Lasso peptide biosynthesis B2 protein: a minibinder notebook

The site posed a mixed chemical problem. It was largely greasy, lined with side chains that gain from being buried away from water, yet it also held strand backbone with hydrogen-bonding groups to satisfy and several positively charged lysines around it. A binder had to cover the first, pair with the second and live with the third. The target was the lasso peptide biosynthesis B2 protein from Cohnella, a member of the family that cuts the leader from the precursor peptide. The poses and the binding results in these notes alike were computed; nothing was measured, and whether any of these designs binds is unknown.

Target sequence: MTARGWIAFWRRPREKRKLMLEALVFLAWARVMKLLPFSRLKLTFGQPMAETARVHDLAQERLIRGISEAVRVMSRHTLWESQCLVQALAARRMLERRHLDSTLYLGTAKDKMGNLIAHAWLRSGTIYLTGGQERLLFTTVACFGSEREAVGK

Starting minibinder, 70 residues: MKRRVRISLKPFSPPNVAMRTLFIQAFFHLRGLAVTFDGPDAAEVVLTEEQYQALVDDFPFFKELLEERR

Predicted starting complex, target first:
Amino acid sequence: MTARGWIAFWRRPREKRKLMLEALVFLAWARVMKLLPFSRLKLTFGQPMAETARVHDLAQERLIRGISEAVRVMSRHTLWESQCLVQALAARRMLERRHLDSTLYLGTAKDKMGNLIAHAWLRSGTIYLTGGQERLLFTTVACFGSEREAVGK
Amino acid sequence: MKRRVRISLKPFSPPNVAMRTLFIQAFFHLRGLAVTFDGPDAAEVVLTEEQYQALVDDFPFFKELLEERR
Repeated sequence: MTARGWIAFWRRPREKRKLMLEALVFLAWARVMKLLPFSRLKLTFGQPMAETARVHDLAQERLIRGISEAVRVMSRHTLWESQCLVQALAARRMLERRHLDSTLYLGTAKDKMGNLIAHAWLRSGTIYLTGGQERLLFTTVACFGSEREAVGK
Repeated sequence: MKRRVRISLKPFSPPNVAMRTLFIQAFFHLRGLAVTFDGPDAAEVVLTEEQYQALVDDFPFFKELLEERR
């Protein structure tokens, strides 16, 4: 597994390797941010109750998919746990550096045992970068747009 | 007219421990409501009767957090 992961990494084009290294950095950053008190962590979420547009051009969509892949792949190779929120925050930071908007979602569902599950996922345009495969099972209870306002609401 | 409402976080699946705290903090923050945690499994929120009823009506998961006593 580990050796196969290293071989796959080095076989990728240089541009994709750069994205993967960036993803690793921001997965680490997001893991650290998750340790902060909520009053500081919420600053990374964006504008409450705001949803960003579901439209981007073709070049932006290719970049967004590249970011999504980089975060997903690198989350499997981190020495720390890279759960749904960590992945979403890392991907959002990478999008922000490229001036692409995104919407962070929080939702809840029940598992087969009747227990509540909470999940976080990220969308930019029509593309769900992290956690999107499971979103249809969840009821969204909060969303946060990537618009950077000076004062919270 | 405000009341302190105690909720339990135990209805959340065990693998979701870290996420459930954040979920609850974000949920109430978004609605302008203060929440105070009492350990990892319990919290209190101060609500008016109107706010309480709106949460119960609109969010089935909230009602489950109130029913810990079963």

On the target, F38, F45 and L85 formed a greasy helical patch, while G107, T108, L116, A118 and V141 lay on strands. The starting binder set its first helix across both, through L22, F23, L30 and neighbors. The loop before that helix ran beside the target's L116, and F61 and E64 reached in from the third helix. This was the first working design.

1. The first variant carried P11Q, L22R and F23Q. In the working design, P11 made a backbone-to-backbone hydrogen bond with the target's L116 and lay against its side chain. L22 was buried against F38, F45 and L85, and F23 against G107, T108, A118 and V141. Predicted affinity decreased sharply, and the working design stayed as it was. The model found no placement it trusted, so there were no new contacts to read. A likely reason is that polar and charged side chains suited the greasy surface poorly, though the three swaps cannot be separated.

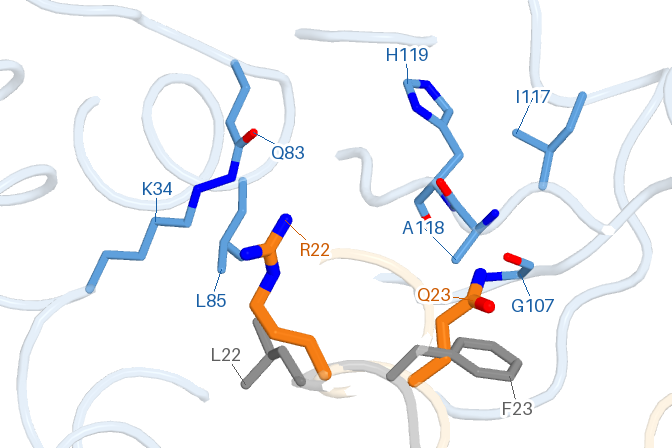
Close-up of L22R and F23Q laid onto the earlier design's pose, with the old side chains gray, the new ones orange and target residues including L85, G107 and A118 blue. The close-ups each come from a single predicted structure, whose polar contacts are dashed; the text goes by what most predictions agree on, which may be fewer bonds.

2. The next variant combined F12D, L22A and F23Y. F12 sat in the loop against the target's L116 and I117; L22 and F23 had the greasy contacts already described. The calculation strongly disfavored the combination, and it was set aside. Again no dependable pose emerged. The swaps put a charge where F12 had met greasy side chains and shortened L22, either of which could have hurt; the share owed to F23Y was unclear.

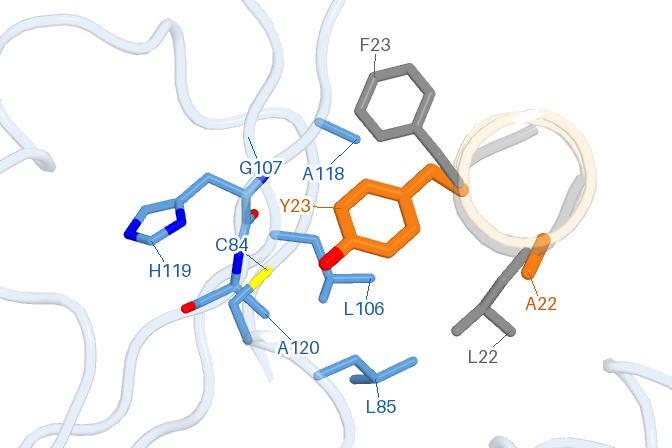
Close-up of L22A and F23Y near the target's L85, L106, G107 and A118.

3. F59Y was tried by itself. F59, in a loop, rested against the target's V141. Computed binding was essentially unchanged, and F59 was kept. Y59 still rested on V141, plausibly because tyrosine keeps the aromatic ring and adds only a hydroxyl.

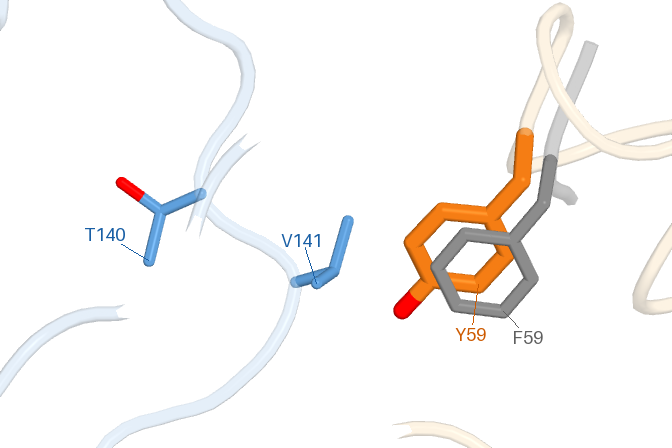
Close-up of F59Y beside the target's T140 and V141.

4. This variant paired N16Q with A18E. The N16 side chain hydrogen-bonded to the backbone of the target's A118 and touched I117, while A18, on the first helix, only grazed K34 and Q83. Predicted affinity increased, and both swaps entered the working design. Q16 kept its hydrogen bond and touched A118 as well as I117; E18 formed salt bridges with the target's R31 and K34. Opposite charges offer a plausible reason, but the gain could not be divided between the two positions.

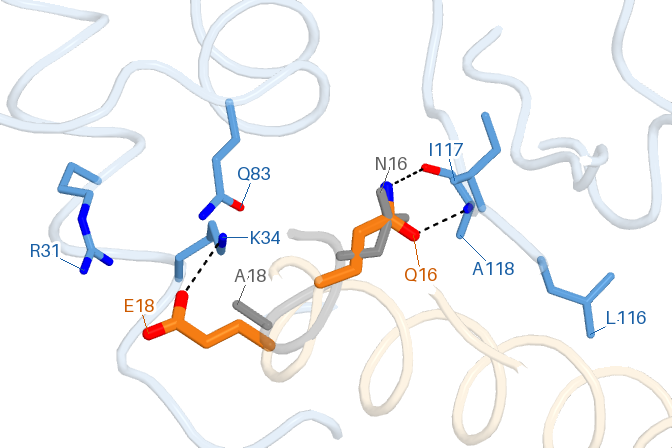
Close-up of N16Q and A18E near the target's R31, K34, I117 and A118.

5. S13R and R31L were tested together. S13 made a backbone-to-backbone hydrogen bond with the target's L116, and the side chain of the binder's R31 hydrogen-bonded to the backbone of V141. The predicted effect was strongly negative, so neither swap was kept. The model gave no reliable pose. Leucine cannot make the side-chain hydrogen bond that arginine made, which may have contributed, but S13R remained an equally open suspect.

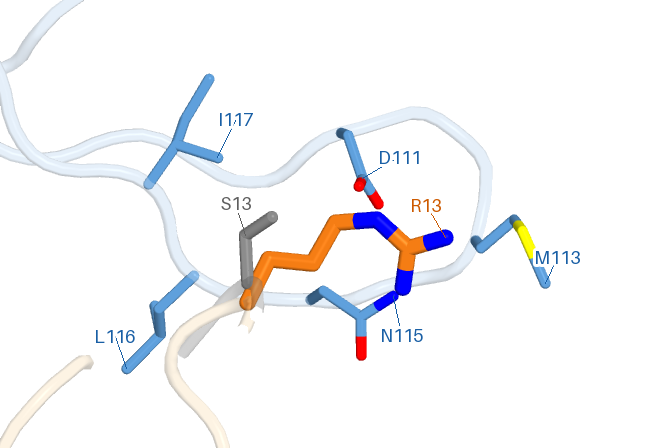
Close-up of S13R near the target's D111, N115, L116 and I117.

6. E18M came with F27H. E18 held the salt bridges to the target's R31 and K34, and F27 lay against V141 from the first helix. Computed binding went down steeply; the working design kept E18 and F27. With no trustworthy pose, the contacts could not assign blame. One swap removed a charge that had faced positive residues, and the other put a more polar ring against a greasy valine.

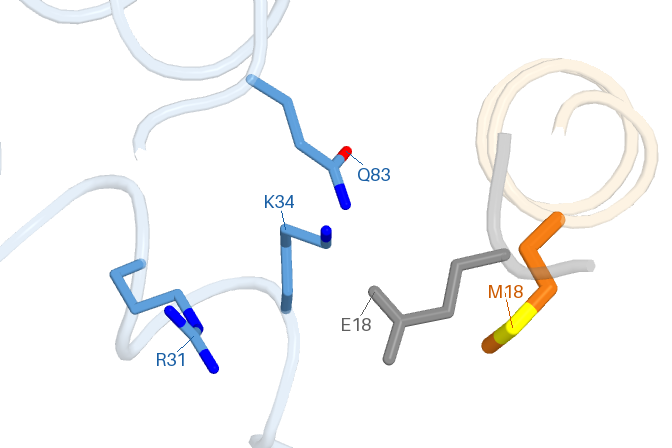
Close-up of E18M near the target's R31, K34 and Q83.

7. S13H and F23L made up the next variant. S13 offered its backbone hydrogen bond to the target's L116, and F23 covered G107, T108, A118 and V141. The calculation favored this pair, and both swaps were carried forward. H13 preserved the backbone bond, L23 still covered G107, A118 and V141, and P11 lay against L116. Leucine may have worked because it is smaller than phenylalanine yet still greasy, although the contribution of H13 was not isolated.

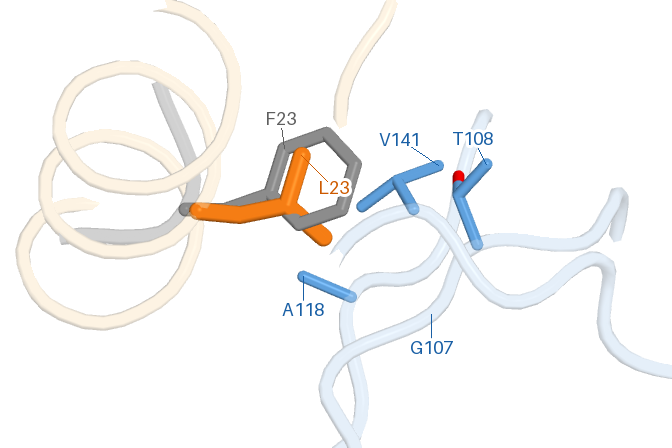
Close-up of F23L against the target's G107, T108, A118 and V141.

8. Three swaps followed: F12W, H13E and L65K. F12 touched the target's L116 and I117, H13 supplied its backbone hydrogen bond to L116, and L65 on the third helix scarcely met L116. Predicted affinity fell far below that of the working design, which was retained. W12 and E13 had no lasting contact with the target, while K65 lay along L116. The backbone bond from P11 and the side-chain bond from the binder's R31 were lost as well, and E18 came near the target's E81, a like charge. Tryptophan's extra bulk or the new charge at position 13 may have upset the loop; the variant could not say which.

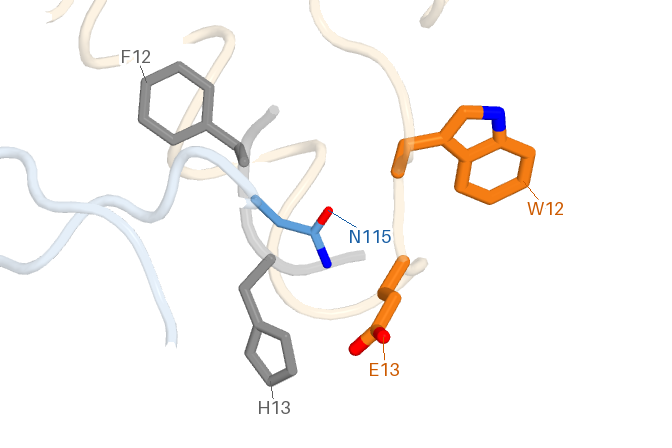
Close-up of F12W and H13E near the target's N115, with the old binder laid onto the new pose.

9. P15Y, H29W and E64K were tried next. P15 hardly reached the target's E81, H29 lay on F38 and K42 with a hydrogen bond to K42, and E64 made a salt bridge with K110. The computed result was level with the working design, and none of the swaps was adopted. W29 covered F38, K42, P48 and F144. K64 sat near K110, a like charge, but its side chain hydrogen-bonded to the backbone of G114 and touched L116. Wider aromatic cover may have offset the lost charge pairing, though this remained a guess.

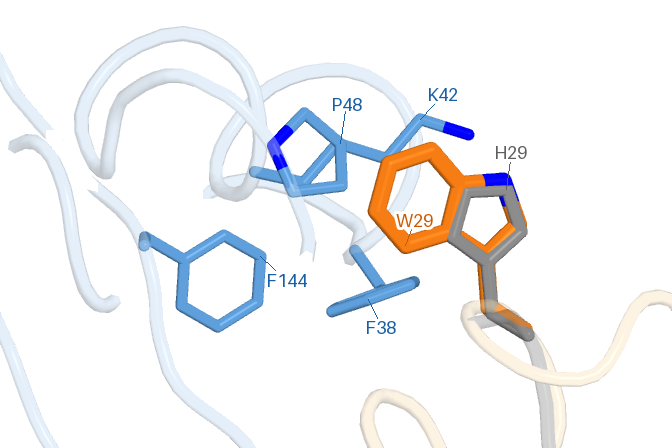
Close-up of H29W near the target's F38, K42, P48 and F144.

10. H29Y was joined by F61K. H29 had the same contacts as before, and F61 was buried against the target's T108, L116 and V141. Predicted affinity decreased, and the variant was dropped. Y29 reached F38, K42, P48 and F144, but K61 only skimmed T139, and the binder's R31 lost its bond to the backbone of V141. Exchanging a greasy ring for a charged chain at position 61 is the likelier cause, inferred from contacts rather than isolated here.

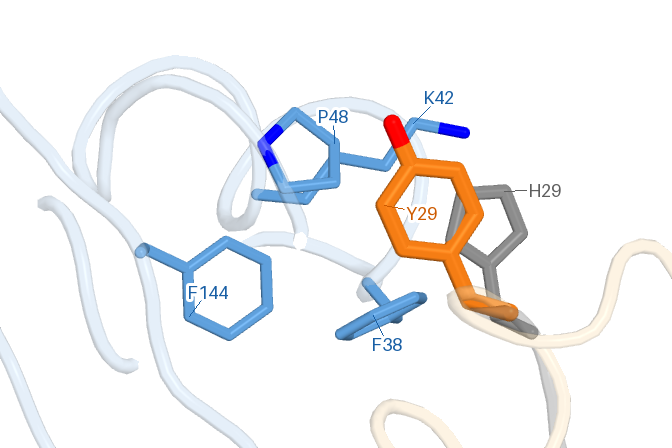
Close-up of H29Y near the target's F38, K42, P48 and F144.

11. L30A was a single swap. L30, on the first helix, lay against the target's P48, M49, A142 and F144. Computed binding went up, and A30 joined the working design. A30 touched only M49 and F144, but L23 now also met L106 and T108, and A26 shifted from F38 to L106. P11 no longer lay against L116, and H29 lost its bond to K42. The smaller side chain may have eased crowding, though the mixed contact changes did not settle the matter.

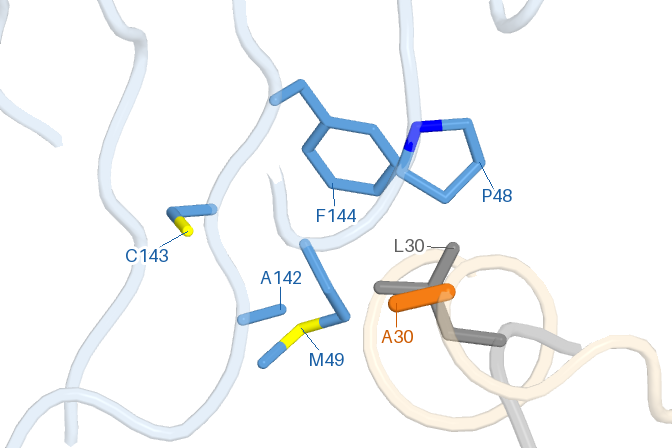
Close-up of L30A near the target's P48, M49, A142 and F144.

12. The next variant held L22E, L23A and F61W. L22 was buried among the target's F38, F45, L85 and L106; L23 covered L106, G107, T108, A118 and V141; F61 lay on T108, L116 and V141. The calculation disfavored it heavily, so L22, L23 and F61 stayed. E22 reached only K34 and L85, and A23 only L106, while W61 kept all of F61's contacts. The side-chain bond from Q16 to the backbone of A118 also vanished. Lost greasy cover at 22 and 23 is a reasonable inference, with their shares unresolved.

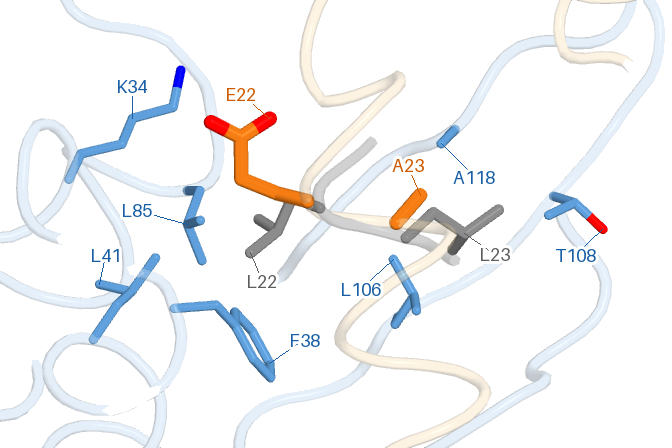
Close-up of L22E and L23A near the target's K34, F38, L85, L106 and A118.

13. H29Y was now examined without a partner. H29 touched the target's F38, K42 and F144. Predicted affinity held steady, and H29 remained for the time being. Y29 kept those contacts and added P48, while A26 let go of L106. Both side chains are aromatic rings with some polar character, which may explain why the exchange cost nothing.

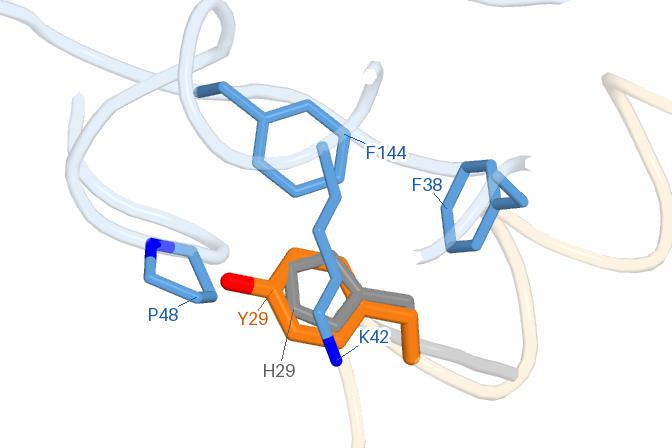
Close-up of H29Y near the target's F38, K42, P48 and F144.

14. F59Y returned in company with F61T. F59 rested on the target's V141, and F61 on T108, L116 and V141. The predicted effect was negative, and the working design was unchanged. Y59 stayed on V141. T61 gained a hydrogen bond to T108 but lost V141, and L23 no longer touched G107 or V141. Since F59Y had been neutral by itself in an earlier background, the smaller, more polar residue at 61 is the likelier cause.

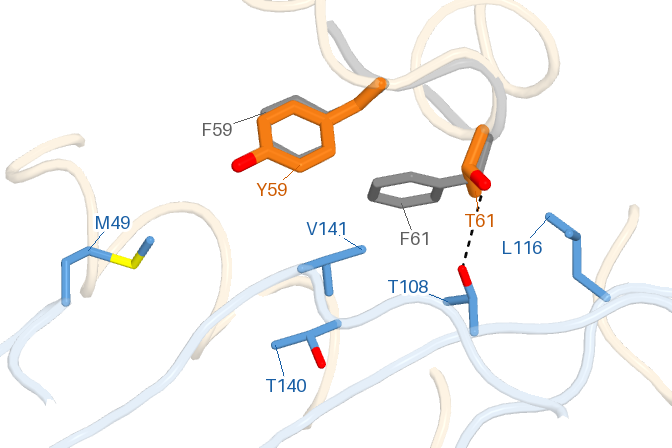
Close-up of F59Y and F61T near the target's T108, L116, T140 and V141.

15. M1G and R3I, at the start of the chain, were combined with H29Y. M1 and R3 had no lasting contact with the target; H29 touched F38, K42 and F144. The calculation favored the variant, and all three swaps were carried forward. G1 and I3 still touched nothing on the target, and Y29 again added P48. H29Y had been neutral by itself in this same background, so the gain appeared to need one or both of the end swaps, yet the contacts did not explain how.

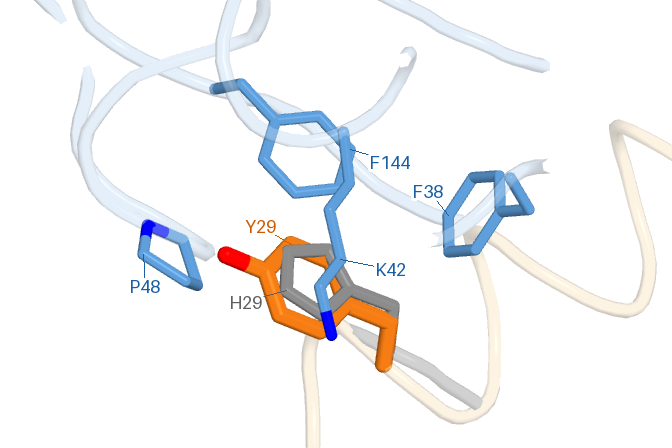
Close-up of H29Y near the target's F38, K42, P48 and F144.

16. E18K reversed a charge on the first helix. E18 held a salt bridge with the target's K34. Computed binding stayed about where it was, and E18 was kept. K18 only brushed K34. Losing an attractive charge pair would be expected to hurt, so this pair may have been worth little in the model, perhaps because it sat in water.

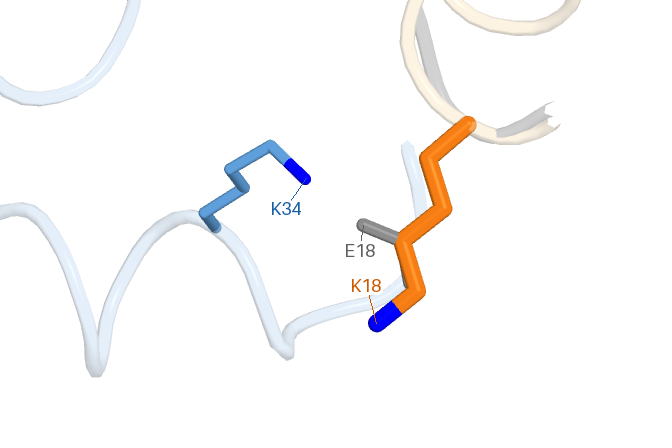
Close-up of E18K near the target's K34.

17. F12K and F61D were introduced together. F12 covered the target's L116 and I117, while F61 covered T108, L116 and V141. Predicted affinity dropped severely, and the working design stood. K12 had no lasting contact and D61 lay against K110. P11 and H13 both lost their backbone bonds to L116. Placing charges where two greasy rings had been is the probable cause, with the two losses inseparable.

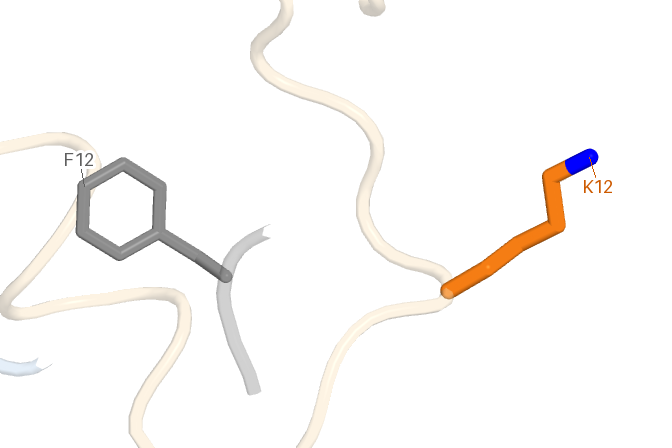
Close-up of F12K with the old binder laid onto the new pose and no target residue near enough to be drawn.

The best design overall was the one formed in paragraph 15. It differed from the start by M1G, R3I, S13H, N16Q, A18E, F23L, H29Y and L30A, and its predicted affinity was far higher than the starting design's.

Final minibinder: GKIRVRISLKPFHPPQVEMRTLLIQAFFYARGLAVTFDGPDAAEVVLTEEQYQALVDDFPFFKELLEERR

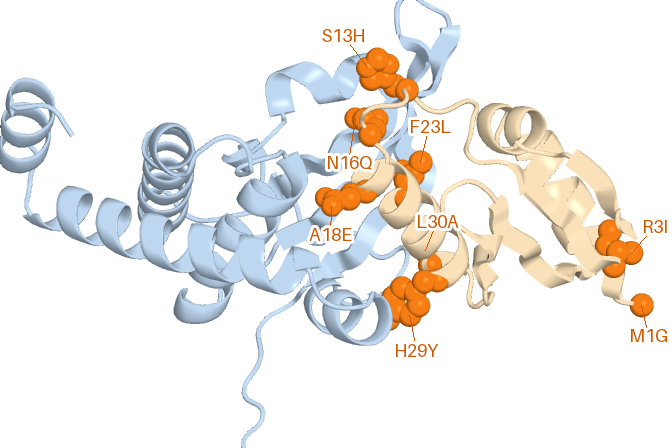
The whole final complex, with the target pale blue, the binder pale orange and the side chains that differ from the start shown as orange spheres.

What this target wants, as far as the predictions go, is a greasy core held in place by a well-paired loop. They favored leucine at 22, against F38, F45, L85 and L106, and leucine at 23, against the strands; arginine, alanine or glutamate at 22, and glutamine, tyrosine or alanine at 23, appeared only in variants that fell sharply, always with other swaps. Phenylalanine was the best choice tried at 12 and 61. Charges at either place came with losses, but so did tryptophan, again in company.

The loop's backbone bonds from P11 and H13 to L116 are worth protecting, as are the side-chain bonds from Q16 to A118 and from the binder's R31 to V141, though none was tested in isolation. Position 29 accepted histidine or tyrosine, position 59 phenylalanine or tyrosine, and position 30 did better with small alanine than with leucine. Charge at the edge looked less decisive: E18 could become lysine at no predicted cost, and E64K was tolerated alongside two other swaps. The predictions therefore favor keeping the center greasy and well fitted, avoiding charges there, and not counting on a salt bridge at the edge to make up for lost cover.